# Tuning a nanobody against the small subunit of 3-isopropylmalate dehydratase

The target is the small subunit of 3-isopropylmalate dehydratase from Clostridia, an enzyme of leucine biosynthesis. The site is a patch of strands and adjoining loops, and the binder is a 113-residue nanobody. All structures and binding outcomes here are computed, not measured.

Target sequence: MVPIFRGKVWKFGDNVDTGQILPGQYLTLTDPHELAQHAMESIRPGFASLVQPGDLIVAGHNFGTGSSREHAAKALKYAGIAAVLAESIARIFFRNAFNIGMAAIPVKGISSMVTEGDWLEIDLHQGIVINLTTGRYISFAPLPSVMLAILAEGGIIPYTTKLLTQERGINV

Starting nanobody: QVQLQESGGGLVQAGGSLRLSCAASGNPISSYIMGWYRQAPGKEREFVAAINTLDSAFYADSVKGRFTISRDNAKNTVYLQMNSLKPEDTAVYYCASLKYDYWGQGTQVTVSS

In silico complex, binder last:
């Protein structure tokens, strides 16, 4: 079961694309921890060294546009980002994030209620975001239970592995 | 639907204490994130405290260490214990259910110097 998230905000604007999240020169790297060291380096120098596990991204419209590769989502997850909240999120980035066990949540109005360094709490079951710094809050449509299960297992591969093990009676 | 009714406000000397109650009718408050907000005349509404569905509380910096939010699910009631009150705590205090945006009508707290 996916718990309530609580973390400090890194705020970005509109149209943050996958090349800004992870510059294309790093697409040949295969180790997610190496990818993470370069997360956001072109638009936020020092991001990877300052992010703490459980930190959150808040962004504007069209977050994650560009490449269909999962490198950008991996870079953010392995840097320590627990979730991305944005006015809108590119469909391919949304899928890639959930497949690797990172939440990507479209929340209309999130940009105007959050300042860099604010603390948020996200309850995925209830579909609510609370700004703990200011007390402002927004509801969003709760995720389907299958998506919450994918997040709880850490992504699509561990989720489907658990399903196959249960269907075959194999405890791994 | 939830109906919320605050009580326990009043006039108190600086340094004193009050306990606010928020009685809920309708759905159980155990299903909601519950919060307290306050509004002084001519000012915008200000966050005070909230308690999530796991009973984890969080507070505005201006009240940390002085105020305590709690709930009693059996009585369907949320509380705000206010200690070491200051004149700047003077406001109408509102109870809210944050997910569904239900609000009480408020209770006045006045702290005299």
């Amino acid at each position: 079961m996916v718990p309530i998230f609580r973390g400090k905000v890194w705020k970005f604007g509109d149209n943050v694309d996958t090349g800004q999240i992870l510059p294309g020169q790093y697409l040949t790297l295969t180790d997610p921890h190496e990818l993470a060291q370069h997360a956001m380096e072109s638009i936020r120098p020092g991001f990877a060294s300052l992010v703490q596990p459980g930190d959150l991204i808040v962004a504007g419209h069209n977050f994650g546009t560009g490449s269909s590769r999962e490198h950008a989502a991996k870079a953010l997850k392995y840097a320590g980002i627990a979730a991305v909240l944005a006015e809108s999120i590119a469909r391919i980035f949304f899928r890639n994030a959930f497949n690797i066990g990172m939440a990507a949540i479209p929340v209309k109005g999130i940009s105007s209620m959050v300042t860099e360094g604010d603390w948020l709490e996200i309850d995925l079951h209830q579909g609510i975001v609370i700004n703990l710094t200011t007390g402002r809050y927004i509801s969003f449509a709760p995720l389907p239970s299958v998506m919450l299960a994918i997040l709880a297992e850490g992504g699509i591969i561990p989720y489907t592995t658990k399903l196959l093990t249960q269907e075959r009676g194999i405890n791994v | 639907q939830v109906q919320l009714q605050e009580s326990g406000g009043g006039l108190v000397q600086a340094g004193g204490s009050l306990r606010l109650s928020c009685a809920a009718s309708g759905n159980p408050i155990s299903s909601y994130i519950m919060g307290w907000y306050r509004q002084a005349p001519g000012k915008e509404r200000e966050f005070v405290a909230a308690i999530n569905t796991l009973d984890s509380a969080f507070y505005a910096d201006s009240v940390k260490g002085r105020f305590t939010i709690s709930r009693d699910n059996a009585k369907n009631t949320v509380y705000l214990q206010m200690n070491s009150l200051k004149p700047e705590d003077t406001a109408v205090y509102y109870c809210a259910s944050l997910k569904y945006d239900y609000w009480g009508q408020g209770t006045q707290v006045t702290v005299s110097s």

Numbering is sequential along each chain, with no antibody scheme. In the starting model, the binder's CDR1 sets Ile33 against target Ile130, while CDR2's Asn52 and Ser56 hydrogen-bond to target Glu121 and Arg6, respectively. CDR3 reaches target Gln126, Ile130 and Tyr137, and framework residues Tyr37 and Phe47 cover the target loop around Gly135. Every mutation below is in the binder.

## Trial 1: N52H/F58R/K99I

N52H/F58R/K99I leaves the nanobody a much weaker predicted binder than the start. Beforehand, Asn52 bonds to target Glu121, Phe58 rests on target Leu132, and Lys99 bonds to the backbone of target Gln126. The variant cannot be placed reliably, so any of these changes could be responsible. The starting design stays.

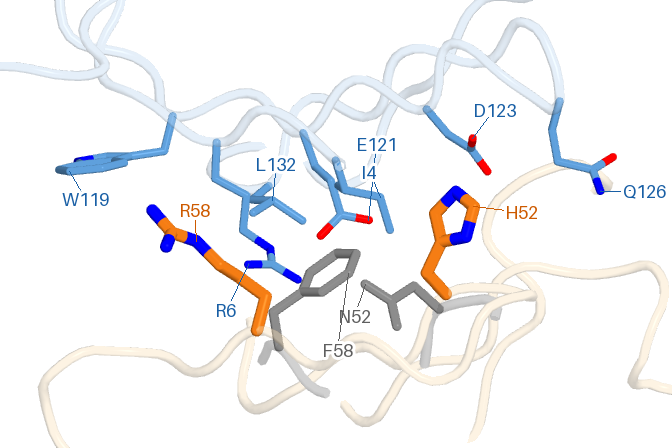
N52H and F58R, with old side chains in gray, new ones in orange, and target residues including Arg6, Glu121 and Leu132 in blue. Dashes in these pictures mark polar contacts in a single prediction; the text follows the consensus of the predictions, so the two can differ.

## Trial 2: N52L/D101R

Following N52L/D101R, the modelled complex shows severely impaired binding. No dependable pose emerges. Leucine cannot make Asn52's hydrogen bond to target Glu121, and arginine reverses the charge where Asp101 bonds to target Tyr137. Either could matter, and both are dropped.

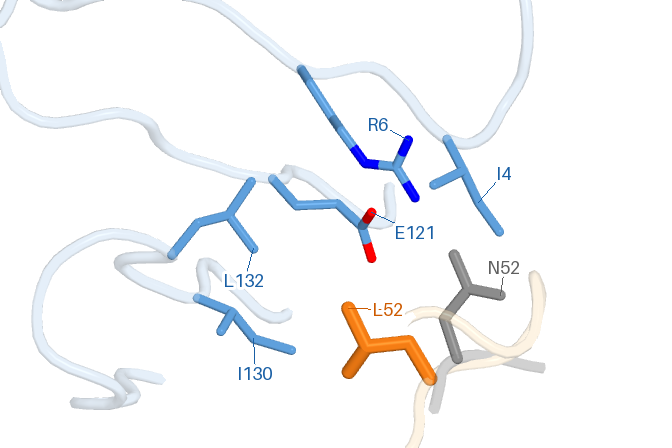
N52L near target Glu121, Ile130 and Leu132.

## Trial 3: S31L/L54F/S56Q

With S31L/L54F/S56Q, the nanobody is expected to bind far less tightly. Originally, Ser31's backbone bonds to target Gln126, Leu54 lies against target Ile4, and Ser56 bonds to target Arg6. Every replacement is larger, so crowding is plausible, but there is no trustworthy pose to check. None is kept.

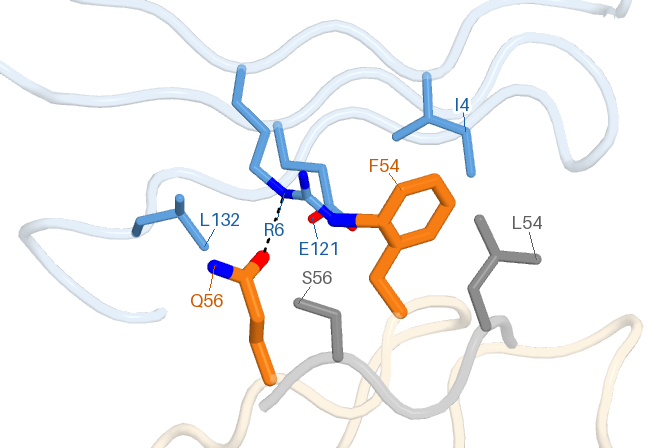
L54F and S56Q near target Ile4 and Arg6.

## Trial 4: S56D

Here is the call for S56D: predicted binding is down. Aspartate looks a natural partner for the positive target Arg6, to which Ser56 hydrogen-bonds. Yet the variant's placement is uncertain, so the contacts cannot explain the drop. Serine stays.

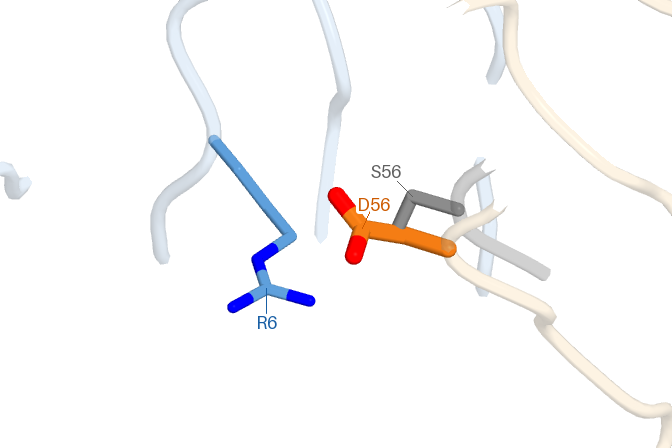
S56D beside target Arg6.

## Trial 5: I33M

Following I33M, the complex is predicted to be more stable. Ile33 touches target Ile130, and Met33 keeps that contact while also reaching target Glu121. Its longer, unbranched side chain probably follows the strand surface more easily. Binder Asp101 also settles against target Tyr137. This becomes the best design so far.

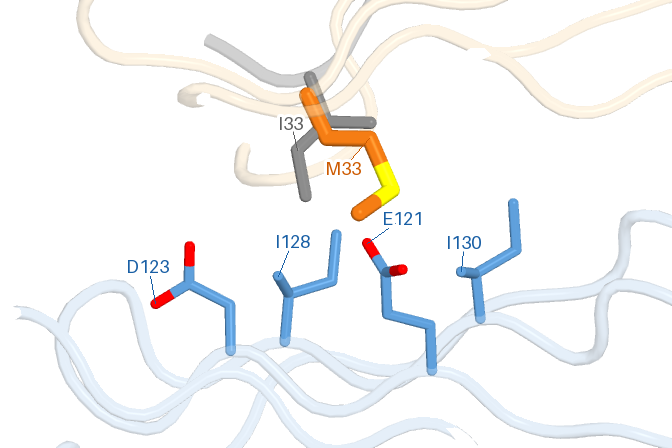
I33M with target Glu121, Ile128 and Ile130.

## Trial 6: L54R/A57P/Y100I

L54R/A57P/Y100I makes the Met33 design a stronger predicted binder. Arg54 lies against target Ile4, as leucine did. Neither Ala57 nor Tyr100 had a lasting contact, whereas Pro57 bonds through its backbone to target Arg6 and Ile100 grazes target Tyr137. Proline may help by holding its carbonyl in position.

The pose also shifts. Binder Met33 and Tyr37 gain contacts with target Leu132, while binder Leu98 leaves target Tyr137 and binder Lys99 loses its bond to the target's Gln126 backbone. No single mutation can take the credit, and all three carry forward.

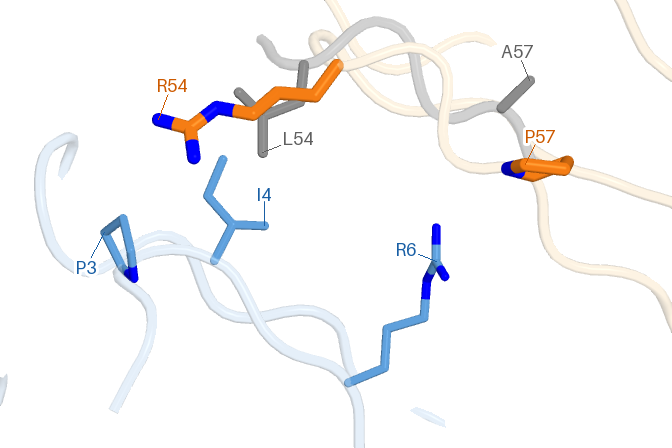
L54R and A57P with target Pro3, Ile4 and Arg6.

## Trial 7: L98W/D101Y

After L98W/D101Y, computed binding is badly impaired. In the best design so far, Leu98 fits against target Ile130 and Gly135, and Asp101 against target Tyr137. Two large aromatics may overfill that space, though without a reliable pose this is conjecture. Both are discarded.

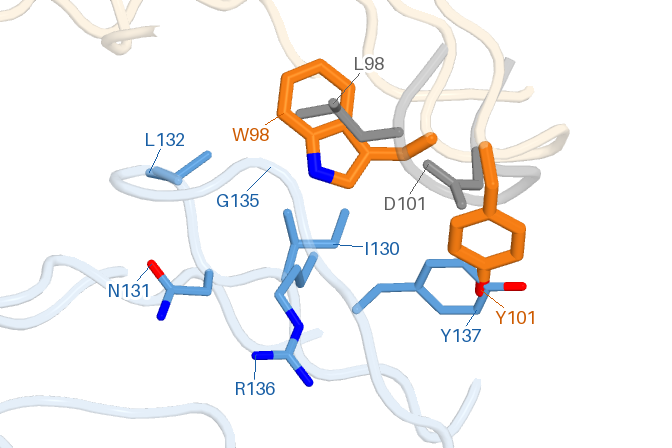
L98W and D101Y laid onto the earlier design's pose, near target Ile130, Gly135 and Tyr137.

## Trial 8: R54I/L98Y

With R54I/L98Y, the nanobody is expected to bind less tightly. Ile54 only brushes target Ile4, where arginine made firmer contact. Tyr98 keeps target Ile130 but trades target Gly135 for Tyr137.

The binder shifts, regaining hydrogen bonds to target Gln126 but losing Met33's packing and Tyr37's hydrogen bond at target Leu132. That suggests the grip around Leu132 is worth more than what returns. Neither mutation is kept.

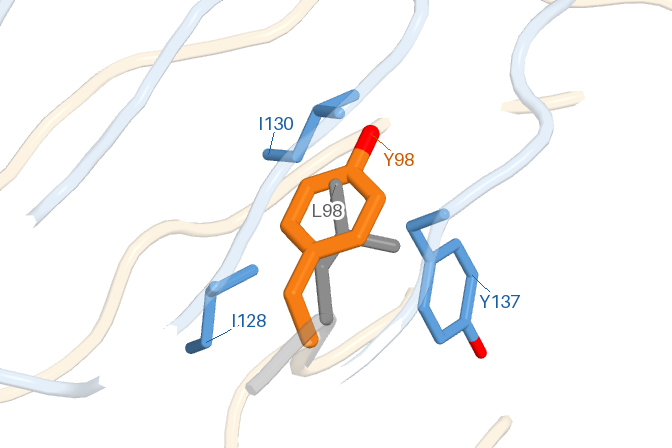
L98Y with target Ile128, Ile130 and Tyr137, the old binder laid onto the new pose.

## Trial 9: A50G/L98I/D101H

The call for A50G/L98I/D101H: predicted binding is sharply down. Glycine removes a methyl group that skims target Leu132, isoleucine moves the branch point beside target Ile130 and Gly135, and histidine replaces the acid against target Tyr137. With no credible pose, the cause stays open. All three are dropped.

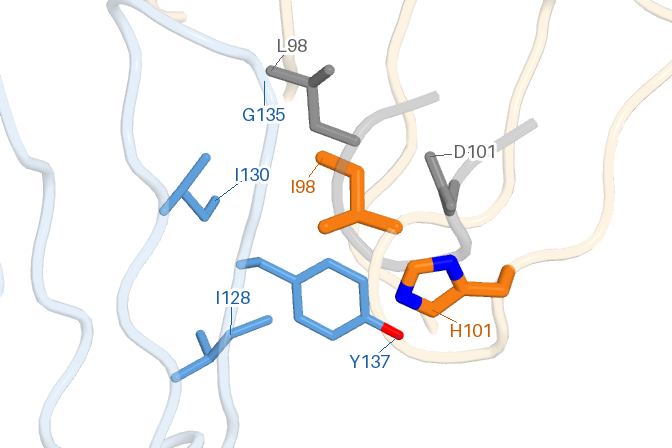
L98I and D101H near target Ile130, Gly135 and Tyr137.

## Trial 10: R54W

Following R54W, the modelled complex is far less stable. Arg54 rests on target Ile4, and a hydrophobic replacement might seem suitable, but the variant has no well-defined pose. The broad, rigid indole may be the wrong shape for this spot. Arginine remains.

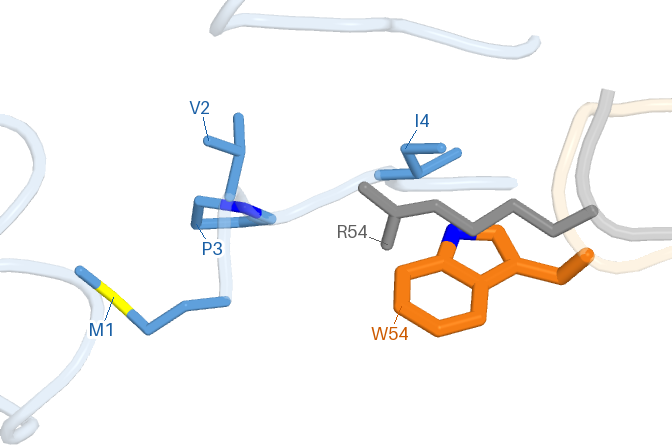
R54W beside target Met1, Val2, Pro3 and Ile4.

## Trial 11: P57Y

P57Y leaves a much weaker binder in the prediction. Tyr57 retains the backbone bond to target Arg6, but neighbouring Ser56 loses its own. Farther away, binder Tyr37 and Phe47 lose packing against target Thr134 and Thr133, respectively. Proline's value therefore seems to lie in shaping the backbone so that other residues seat properly. It stays.

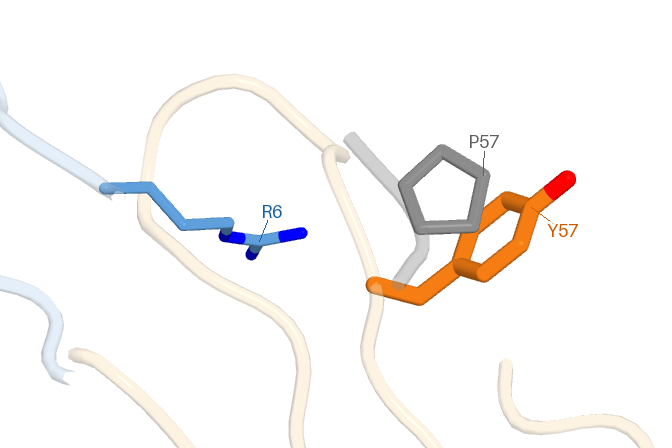
P57Y beside target Arg6.

## Trial 12: N52F/S56T/L98E

Following N52F/S56T/L98E, the complex shows greatly impaired predicted binding. Phenylalanine cannot replace Asn52's bond to target Glu121, threonine adds a branch beside target Arg6, and glutamate brings a charge to where Leu98 meets the hydrophobic target Ile130. Each is a plausible cost, but the pose is too uncertain to say more. None carries forward.

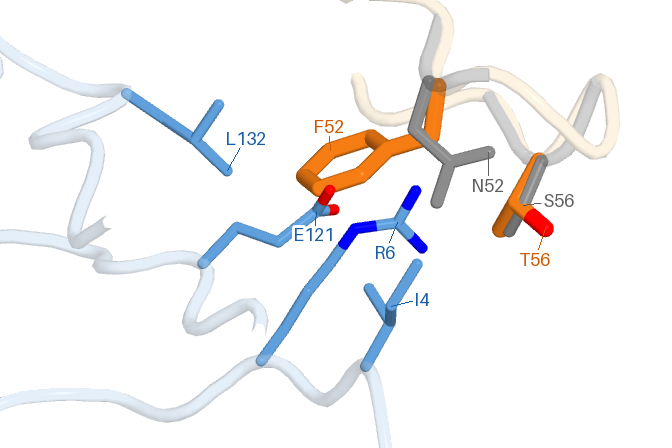
N52F and S56T laid onto the earlier design's pose, near target Arg6 and Glu121.

## Trial 13: M33T/R54Y

With M33T/R54Y, the nanobody is expected to bind more tightly. Thr33 gives up methionine's packing against target Glu121 and Leu132, keeps target Ile130, and now hydrogen-bonds to Glu121, which binder Asn52 releases. Threonine's hydroxyl and methyl seem well matched to an acid beside a hydrophobic residue.

Tyr54 takes over arginine's contact with target Ile4, perhaps fitting where the larger tryptophan does not. The two contributions cannot be separated, and both enter the best design so far.

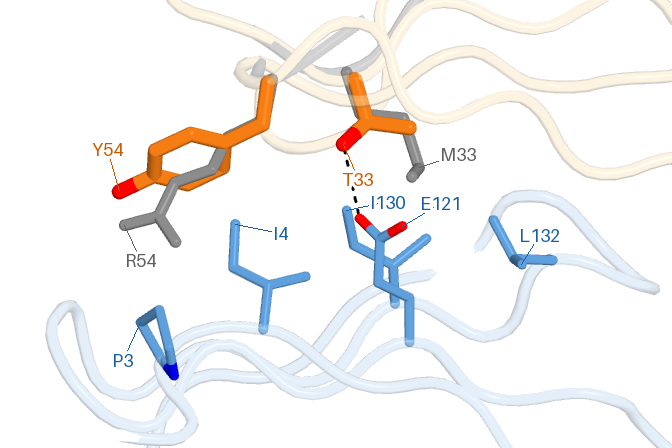
M33T and R54Y with target Ile4, Glu121 and Ile130.

## Trial 14: S56D

Here is the call for S56D on this newer background: predicted binding is down. Asp56 keeps the backbone bond to target Arg6 and replaces serine's side-chain hydrogen bond with a salt bridge. However, binder Pro57 loses its backbone bond to the same arginine. The charge pair apparently does not repay that loss and the cost of stripping water from a carboxylate. Serine is retained.

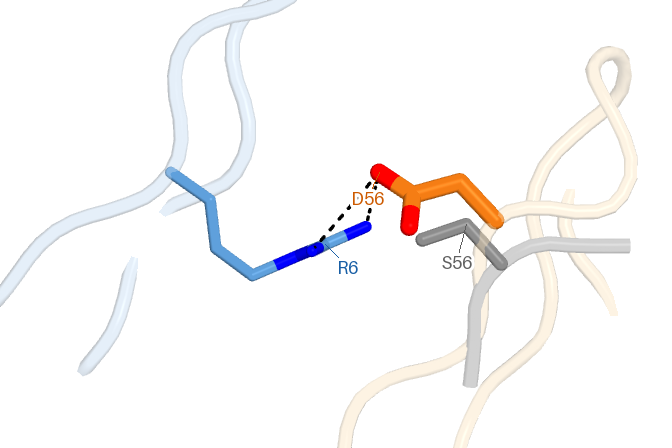
S56D with target Arg6.

## Trial 15: F58G/L98A

Following F58G/L98A, the complex is computed to be much less stable. Phe58 nestles among target Arg6, Trp119 and Leu132, while Leu98 covers target Ile130 and Gly135. Trimming both probably removes much of the buried hydrophobic surface, and no reliable pose remains. The pair is rejected.

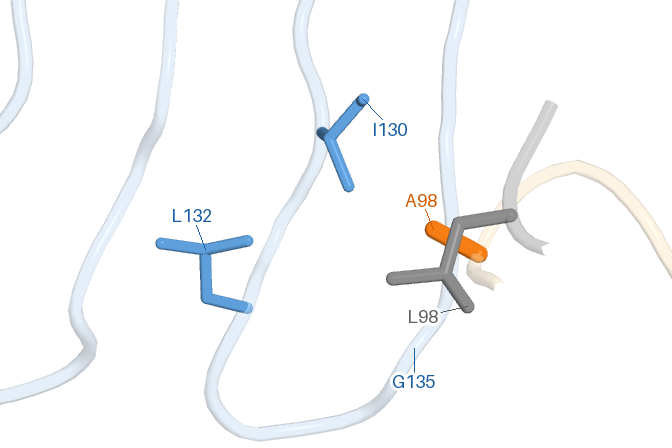
L98A near target Ile130, Leu132 and Gly135.

## What this target wants from a binder

The overall best is the trial 13 design, I33T/L54Y/A57P/Y100I relative to the start. It is predicted to bind far better than the starting nanobody, with a confidently modelled interface.

Final nanobody: QVQLQESGGGLVQAGGSLRLSCAASGNPISSYTMGWYRQAPGKEREFVAAINTYDSPFYADSVKGRFTISRDNAKNTVYLQMNSLKPEDTAVYYCASLKIDYWGQGTQVTVSS

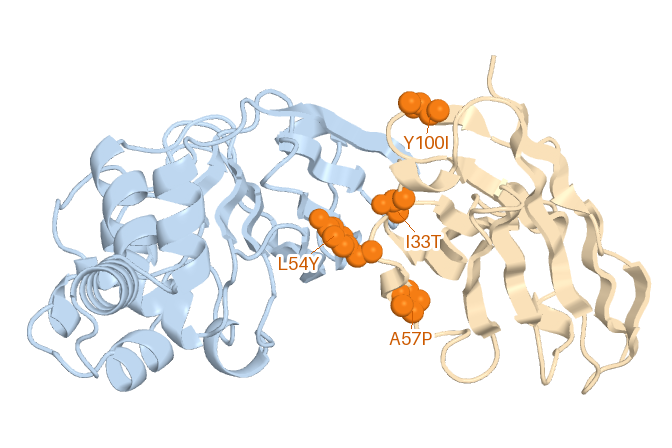
The final complex, with the target in pale blue, the binder in pale orange, and side chains that differ from the start as orange spheres.

The predictions favor a CDR2 that holds target Arg6 with hydrogen bonds, using a small, neutral Ser56 and a rigid Pro57. Next to them, the aromatic Phe58 spans target Arg6, Trp119 and Leu132. They also favor pairing Thr33, which serves both target Glu121 and Ile130, with Tyr54 against target Ile4.

The framework aromatics Tyr37 and Phe47 cover the target loop from Leu132 to Gly135, though neither is varied. In CDR3, the medium-sized, hydrophobic Leu98 sits on target Ile130 and Gly135. The long, polar-tipped Lys99 lies along target Ile128, bonding to target Gln126 and, through its backbone, to target Tyr137.

The clearest things to avoid in the binder, according to the predictions, are Trp54, Asp56 and Tyr57, each tested alone. Every variant that alters binder Asn52, Phe58, Leu98, Lys99 or Asp101 also fares worse, but always alongside other mutations, so those warnings are less certain.